Side-chain replacements in a minibinder for a hemerythrin domain protein

The target is a hemerythrin domain-containing protein from a Solirubrobacterales bacterium. Its site is a largely helical surface where exposed histidine, leucine and tyrosine side chains lie among many charged ones.

Target sequence: MKRSEALKPLSREHHQALYAAKVIRDQKGGGDSAGKFVEFWEEEALVHFRIEEEVLLPGSGLTGPDRDPEVARMLSEHLALRRAAAKIESGEASPEDLVATAELLTSHVRFEERELFPRIESQLSEAELERLTIAIQEAEKAARDQRFRPS

Starting binder, 83 residues: GKGGPVSEEEYNDLADSYRVYKKKLKKEYKKSKDPEFRRKAKKVLKKVAKYDEKDLERARNNSALADKLLDLGQMMHKILKMQ

Predicted complex (target, then binder):
């Protein structure tokens, strides 16, 4: 199945999430898997989630979480992953917590790739997909520019 | 070879990501005028050229080869992030 140009940047980023989850599973939540997860979280996931929440969903043609169970699922899993990441970053996460986080992250990516993204692609016209393409590419560029700015 | 089989799910994730990164990096290399990007991309693509689809298929049953190809995929991703 071919991903629309609008969603290709987000789908490419999903491979990094699957990689981070694999590192955790291979090490059973031990070794350097917490550090590798934090690197992924800070460098990839936070920006990815914000683009999905602030650009993709408003441009998706879908209704809000009170009426759309897949939108509700995406947002609740983003919240659960933010909470899991905070526990990992604080050093309070057990190896079992890391494995559970890897499982949630994998199922979340599969949900978006197999259910949510195809539904958005079928919902939108070609013109709407073109506008979404531009909006997501601009958001990705802005996120890259912010990462290079010293604070 | 060295290493045993990888799970079907791990192989599919590896193969999908490797093909996606390779296709994207080749495309960006042809487009880019940035000499540093071009130099780093060319160096990694030279390593990638040592492996073909038969090597990717062999990785199903050779975890050492699978890990090597996964590392190459991560190298391609890191270069793509320079854009």
């Amino acid at each position: 199945m071919k991903r629309s140009e609008a969603l290709k940047p987000l789908s490419r980023e999903h491979h990094q999430a699957l990689y981070a989850a694999k590192v955790i599973r291979d090490q059973k939540g031990g070794g350097d898997s917490a550090g590798k997860f934090v690197e992924f979280w800070e460098e990839e996931a936070l920006v990815h989630f914000r683009i999905e929440e602030e650009v993709l969903l408003p441009g998706s043609g879908l209704t809000g979480p009170d009426r759309d169970p897949e939108v509700a699922r995406m947002l609740s899993e983003h919240l659960a992953l933010r909470r899991a990441a905070a526990k990992i970053e604080s050093g309070e996460a057990s190896p079992e917590d890391l494995v559970a986080t890897a499982e949630l992250l994998t199922s979340h990516v599969r949900f978006e790739e197999r259910e949510l993204f195809p539904r958005i692609e079928s919902q939108l016209s070609e013109a709407e997909l073109e506008r979404l393409t531009i909006a997501i590419q601009e958001a990705e560029k802005a996120a890259r520019d912010q990462r290079f700015r010293p604070s | 070879g060295k290493g045993g089989p990888v799970s079907e799910e791990e192989y599919n994730d590896l193969a999908d990501s490797y093909r996606v990164y390779k296709k994207k990096l080749k495309k960006e290399y042809k487009k880019s005028k940035d000499p540093e990007f071009r130099r780093k991309a060319k160096k990694v693509l030279k390593k990638v050229a040592k492996y073909d689809e038969k090597d990717l298929e062999r990785a199903r049953n050779n975890s050492a080869l699978a890990d090597k190809l996964l590392d190459l995929g991560q190298m391609m991703h890191k270069i793509l992030k320079m854009q």

At the start, binder helix 1 lies along target R12, H15, Q16 and L18 and pairs acidic side chains with target R110. Binder helix 4 meets target Q16, Y19, K22 and E44. All structures here, and all verdicts on whether binding rises, falls or holds, are computed rather than measured. Each round makes a variant of the best design so far and ranks it against that design.

Round 1. Problem: Which direction does predicted binding move with L70F and Q74Y? Solution: Sharply downward, so the starting design stands. In helix 4, binder L70 rests against target Y19 and K22, and binder Q74 against the same tyrosine. With both made aromatic, the binder cannot be placed reliably. The rings may crowd this arrangement, but their effects cannot be separated.

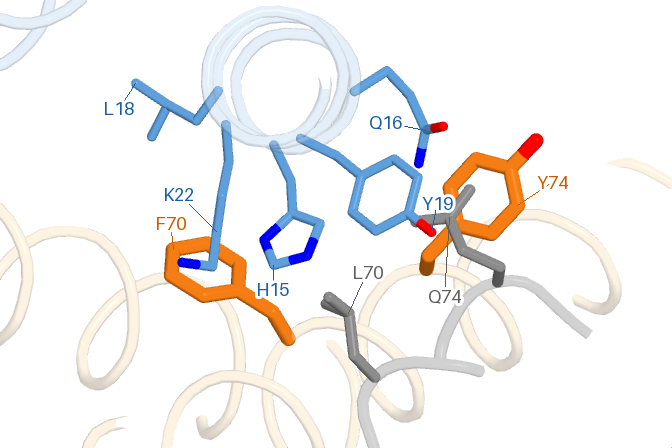
L70F and Q74Y near target H15, Y19 and K22, with old side chains in gray, new ones in orange and target residues in blue. Dashes in these pictures mark polar contacts in a single prediction; the text goes by what most predictions agree on, which may be fewer bonds.

Round 2. Problem: Is predicted binding impaired by D13Q, H77N and K81R? Solution: Yes, severely, and the variant is dropped. Binder D13 in helix 1 forms a salt bridge with target R110, while binder H77 and K81 in helix 4 both engage target E44. The variant has no dependable docking geometry. Disturbing polar contacts on both helices at once is a plausible cause.

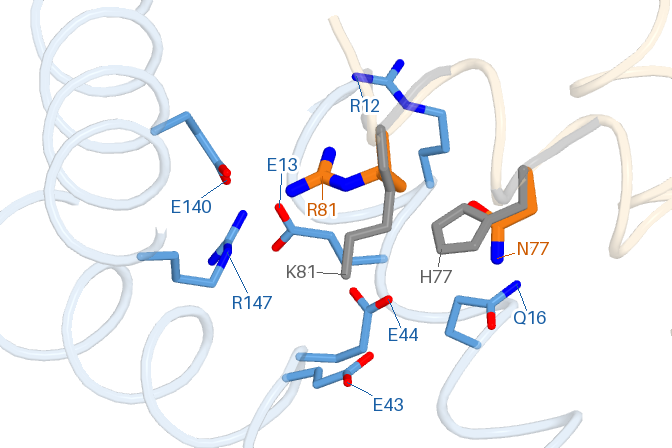
H77N and K81R, laid onto the earlier design's pose, near target Q16, E44 and R147.

Round 3. Problem: In brief, what does Q74I do to modelled binding? Solution: It greatly reduces it, so glutamine stays. Binder Q74 lies against target Y19, and with isoleucine there the model finds no convincing complex. A side chain that branches close to the backbone may fit poorly, though there are no new contacts to confirm this.

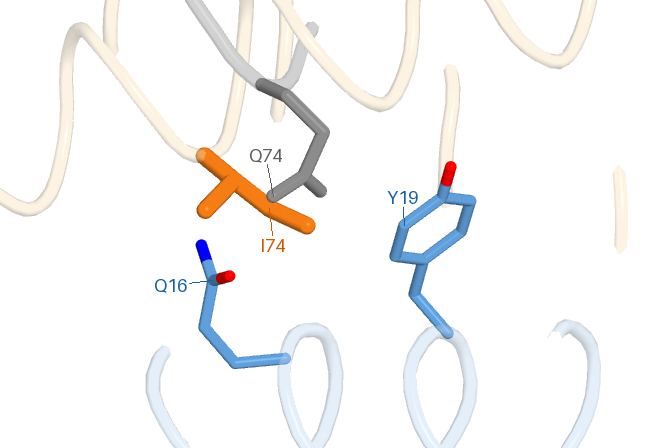
Q74I beside target Q16 and Y19.

Round 4. Problem: Do E10D and Y21V render the binder less effective in the model? Solution: Yes, far less effective, and the pair is set aside. In helix 1, binder E10 sits near the like charge of target D26, and binder Y21 hydrogen-bonds to target Q16. The variant's placement is uncertain. Valine cannot make that hydrogen bond, which may contribute, but neither replacement is tested alone.

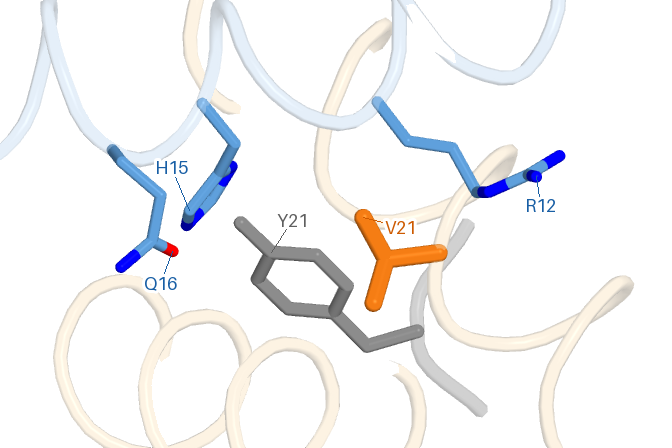
Y21V near target R12, H15 and Q16.

Round 5. Problem: Which way does computed binding move with E9L and D13N? Solution: Steeply downward, and neither is kept. Binder E9 and D13, a turn apart in helix 1, both pair with target R110. The replacements remove both charges and leave no trustworthy pose, suggesting that this basic patch needs an acidic partner.

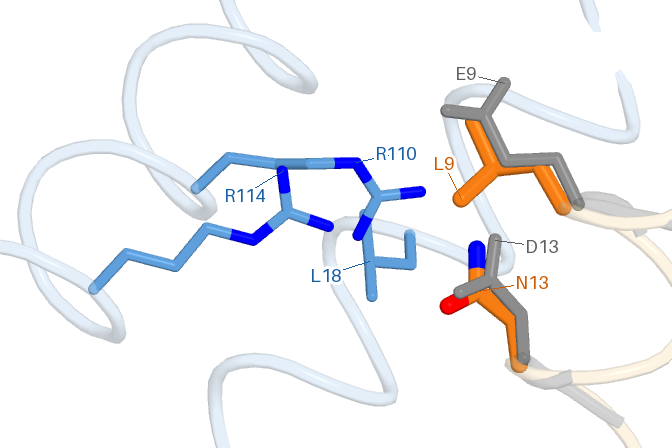
E9L and D13N, laid onto the earlier design's pose, near target L18, R110 and R114.

Round 6. Problem: Is modelled binding impaired by L70I and Q83M? Solution: Yes, heavily, so the starting design remains the best so far. Binder L70 contacts target Y19 and K22, whereas binder Q83, in the terminal loop, only grazes target R144. No reliable complex emerges. Position 70 is the likelier cause, given its closer involvement, but that is an inference.

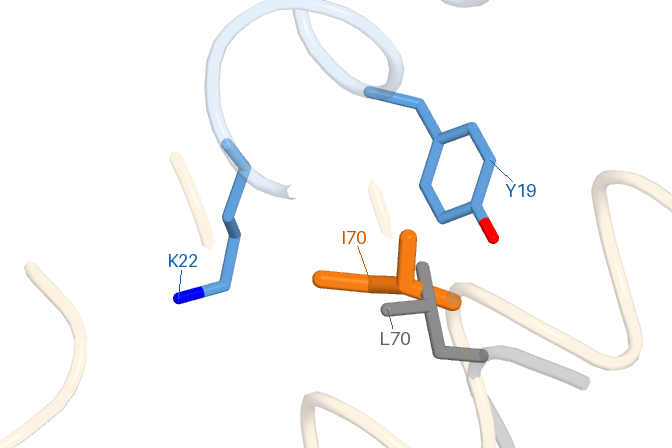
L70I beside target Y19 and K22.

Round 7. Problem: What is the predicted binding consequence of E10D, L70F and D71E? Solution: Enhanced binding, and all three are carried forward. Binder E10 sat near the negative target D26; the shorter D10 instead forms salt bridges with target R25 and R110 and touches K22. Binder F70 keeps leucine's contact with target Y19 but not K22, and binder E71 brushes Y19 where aspartate had no steady partner. Elsewhere, binder L14 settles against target L18, Y19 and K22, while binder Y21 loses its hydrogen bond to target Q16. Better charge matching probably helps, though the gain belongs to the set.

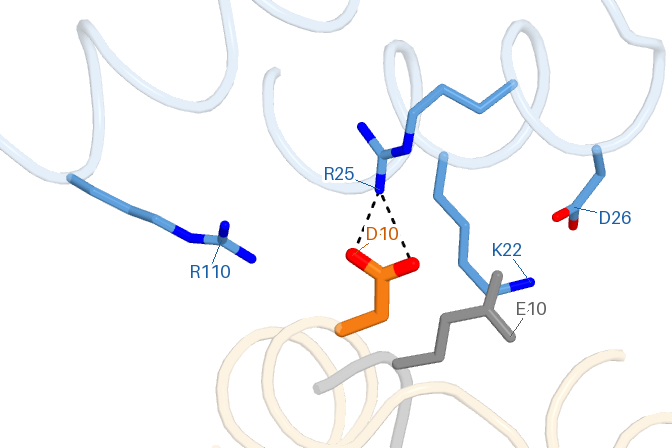
E10D among target K22, R25, D26 and R110.

Round 8. Problem: Are E9W and K24G expected to make the binder less effective? Solution: Yes, much less, and both are discarded. Binder E9 forms salt bridges with target R110 and R114, and binder K24 leans on target R12 despite their like charges. The variant cannot be docked with confidence. Losing the acid, or loosening helix 1 with glycine, could outweigh any relief from repulsion.

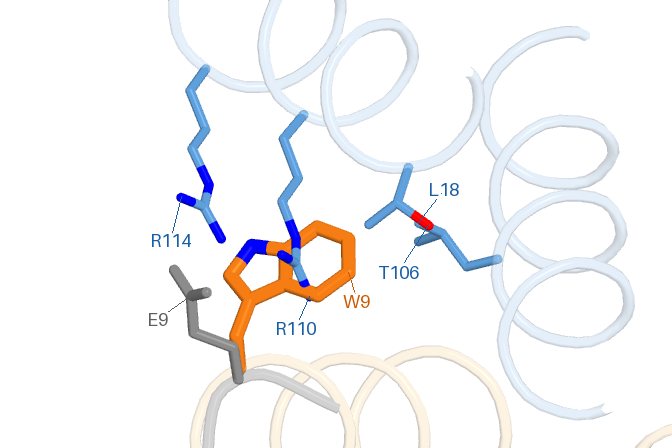
E9W, laid onto the earlier design's pose, near target R110 and R114.

Round 9. Problem: Which direction does predicted binding take with D13V and D16Q? Solution: Strongly upward, giving a new best design so far. In helix 1, binder D13 touched target L18 and paired with R110 and R114; valine gives up those salt bridges and nestles among target H14, H15, L18 and E113. Binder D16 only skimmed target H15, whereas glutamine lies along target K8 and R12, hydrogen-bonding to the K8 backbone and to R12. The pose shifts: binder E9 gains contact with target E113 and R114 but loses its salt bridge to R110, binder D10 gains target L18 but loses its bridge to R25, and binder L14 leaves target L18. Snug nonpolar packing and a longer polar reach may both contribute.

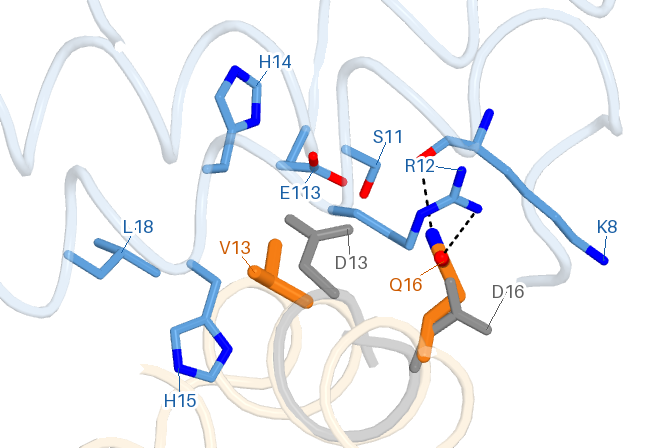
D13V and D16Q, with the old binder laid onto the new pose, near target K8, R12, H14, H15, L18 and E113.

Round 10. Problem: Is computed binding impaired by E71M? Solution: No, it is roughly preserved, and the design keeps E71. At this helix 4 position, glutamate and methionine both rest against target Y19. The contact seems to depend little on charge.

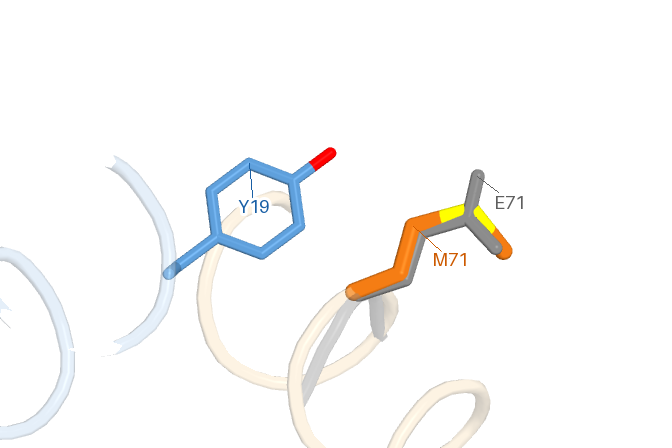
E71M beside target Y19.

Round 11. Problem: In short, what follows for predicted binding from Q74Y? Solution: Enhanced binding, and the tyrosine is carried forward. Binder Q74 made a backbone hydrogen bond with target H15, bonded to Q16 and touched Y19. Tyrosine stays against target Y19 and trades the other contacts for packing and a hydrogen bond with target E39. Its long, hydroxyl-tipped ring apparently suits that span. Q74Y and L70F together fared badly in round 1, so their value appears to depend on the rest of the binder.

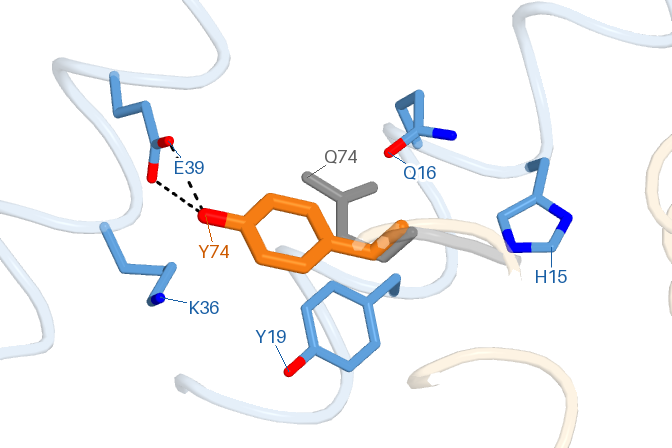
Q74Y near target H15, Q16, Y19 and E39.

Round 12. Problem: Does N12E render the binder less effective in the model? Solution: No, about equally effective, and N12 is retained. This helix 1 position makes no lasting contact with the target as either asparagine or glutamate, which probably explains why the added charge matters so little.

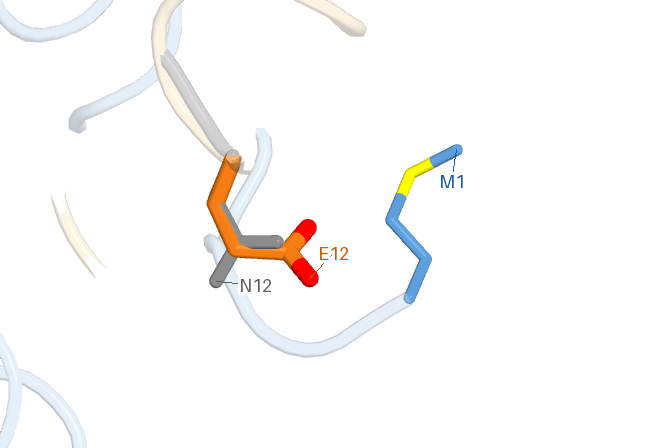
N12E with target M1.

Round 13. Problem: Which way does modelled binding move with S17W? Solution: Far downward, so serine stays. Binder S17 in helix 1 tucks against target R12 and H15 and hydrogen-bonds to the histidine. With tryptophan, no credible pose is found. The large indole probably has no room where the helices approach so closely.

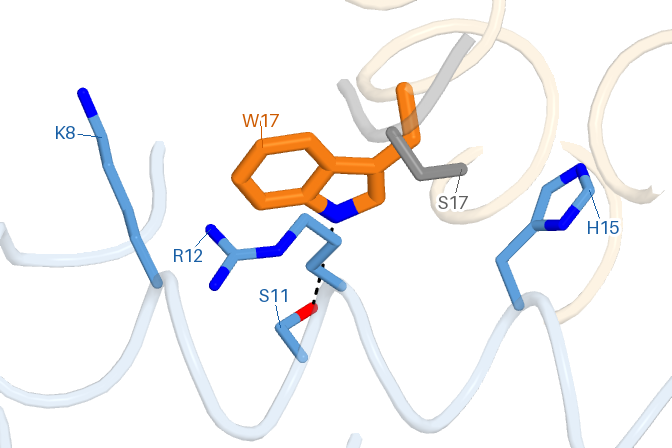
S17W among target K8, S11, R12 and H15.

Round 14. Problem: Is predicted binding impaired by Y21H, G73Q and Y74S? Solution: Yes, greatly, and none is kept. Binder Y21 now touches target H15 and hydrogen-bonds to target Q16 and the R12 backbone. In helix 4, binder G73 lies just within reach of target H15 and Q16, and binder Y74 spans target Y19 and E39. The variant's position is unresolved; shortening either tyrosine or adding bulk at the glycine could be responsible.

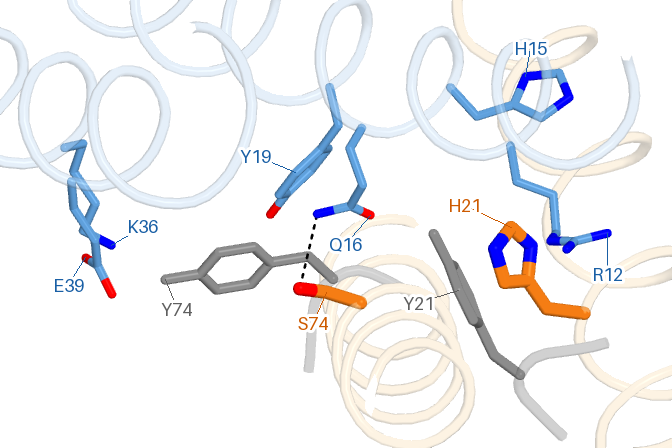
Y21H and Y74S near target R12, H15, Q16, Y19 and E39.

Round 15. Problem: What is the computed binding consequence of F70V and K78W? Solution: Much reduced binding, and the variant is dropped. Binder V70 keeps the backbone hydrogen bond with target H15, but touches Y19 instead of covering H15 and L18 as phenylalanine did. Further along helix 4, binder W78 meets target E39 and E43 without lysine's salt bridges. Binder D67 also loses its salt bridge to target K22, and binder Y74 its packing against target E39. Lost ring contact and lost charge pairing are both plausible causes.

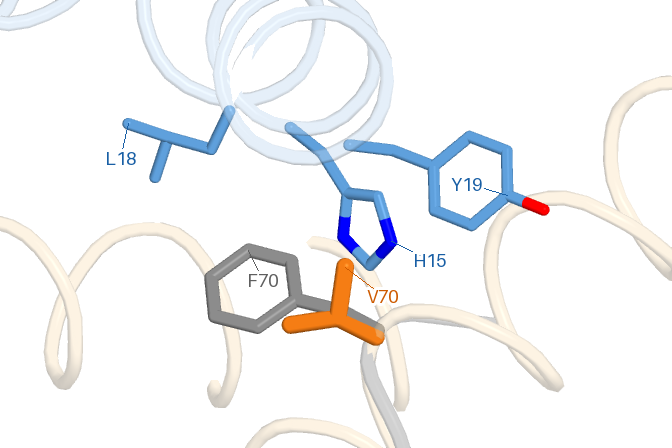
F70V near target H15, L18 and Y19.

Round 16. Problem: Is E71K expected to make the binder less effective? Solution: No, about as effective, and E71 remains. Lysine lies against target Y19 just as the binder's glutamate does. Acidic, neutral and basic side chains all serve here, which suggests that their shared hydrocarbon stem makes the contact.

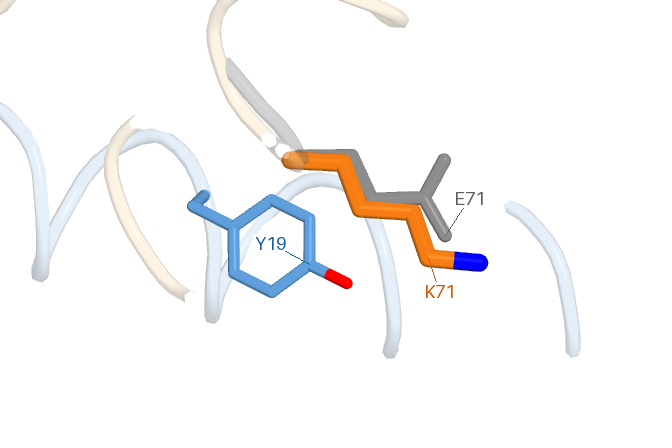
E71K beside target Y19.

Round 17. Problem: Which direction does predicted binding move with L14I? Solution: Sharply downward, so leucine is kept. Either side chain at this helix 1 position only grazes target H15, so the direct contact does not explain the result. Elsewhere, binder F70 gains target Y19 and K22, but binder D10 loses target L18, and binder Y21 loses its contact with target H15 and hydrogen bond to Q16. Isoleucine's branching may alter how the binder's helices sit.

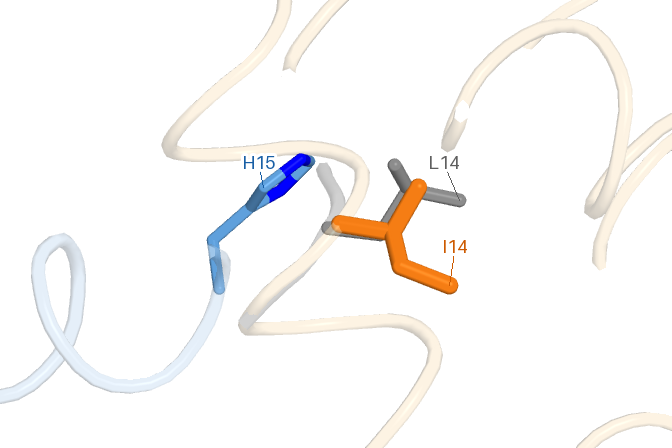
L14I beside target H15.

Round 18. Problem: Is modelled binding impaired by E9R, V20E and F70Y? Solution: Yes, severely, and all three are discarded. Binder E9 lies against target R110, E113 and R114 and forms a salt bridge with the last; arginine keeps only a packing contact with R114. Binder E20 in helix 1 still touches target R12, and binder Y70 retains phenylalanine's contacts with target H15 and L18. The contacts point toward the charge reversal, although this variant does not isolate it.

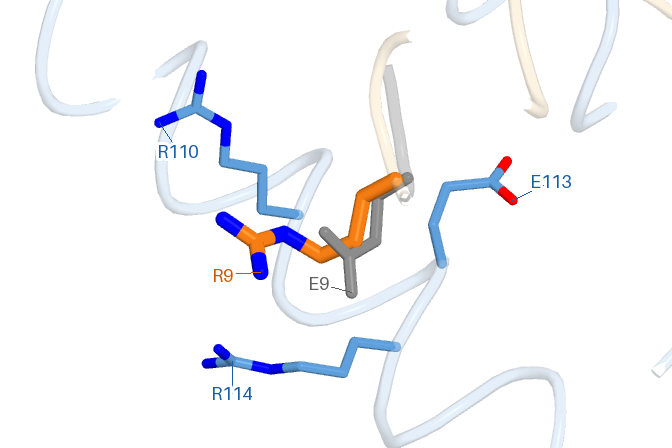
E9R near target R110, E113 and R114.

Round 19. Problem: In brief, what does E9R alone do to predicted binding? Solution: It greatly reduces it, and glutamate stays. Binder E9 pairs with target R114, and with arginine in its place the model cannot settle on a complex. This replacement is enough by itself for a large loss, probably because it sets a positive charge against target R110 and R114.

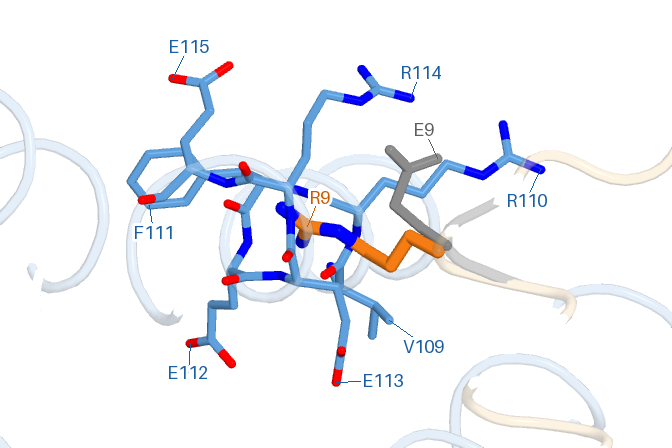
E9R, laid onto the earlier design's pose, near target R110, E113 and R114.

The best design overall is the round 11 variant, which carries E10D, D13V, D16Q, L70F, D71E and Q74Y. It ranks far above the start, and its interface is predicted with confidence.

Final sequence: GKGGPVSEEDYNVLAQSYRVYKKKLKKEYKKSKDPEFRRKAKKVLKKVAKYDEKDLERARNNSALADKLFELGYMMHKILKMQ

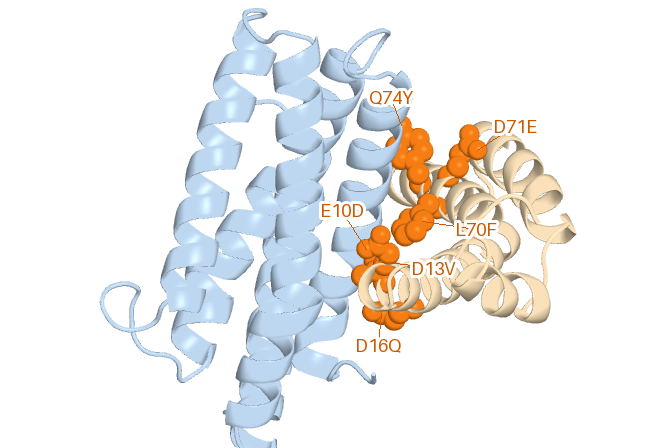
The whole final complex, with the target in pale blue, the binder in pale orange and side chains that differ from the start as orange spheres.

On binder helix 1, the predictions favor acids at positions 9 and 10, facing target R114 and R110. They also favor a compact nonpolar valine at 13, among target H14, H15 and L18, together with a glutamine at 16 that reaches target K8 and R12; these two are supported only as a pair. Small, polar binder S17 fits against target H15, binder V20 rests on target R12, and binder Y21 supplies a ring and hydrogen bonds around target R12, H15 and Q16. Leucine is preferred to isoleucine at binder position 14, despite little direct contact.

On binder helix 4, the predictions favor phenylalanine at 70 over target H15 and L18, and tyrosine at 74 between target Y19 and E39, provided the other retained replacements are present. Complementary polar residues flank them: binder D67 for target K22, binder K78 for target E39 and E43, and binder H77 and K81 for target E44. Binder position 71 accepts long side chains of either charge or none, and position 12 on helix 1 tolerates an acid.

The predictions disfavor arginine at binder position 9, great bulk at 17, and isoleucine at 14 or, in the starting design, at 74. They also disfavor combinations that shrink the interface aromatics or remove the charges facing the target's basic and acidic patches, unless new close contacts make up for the loss.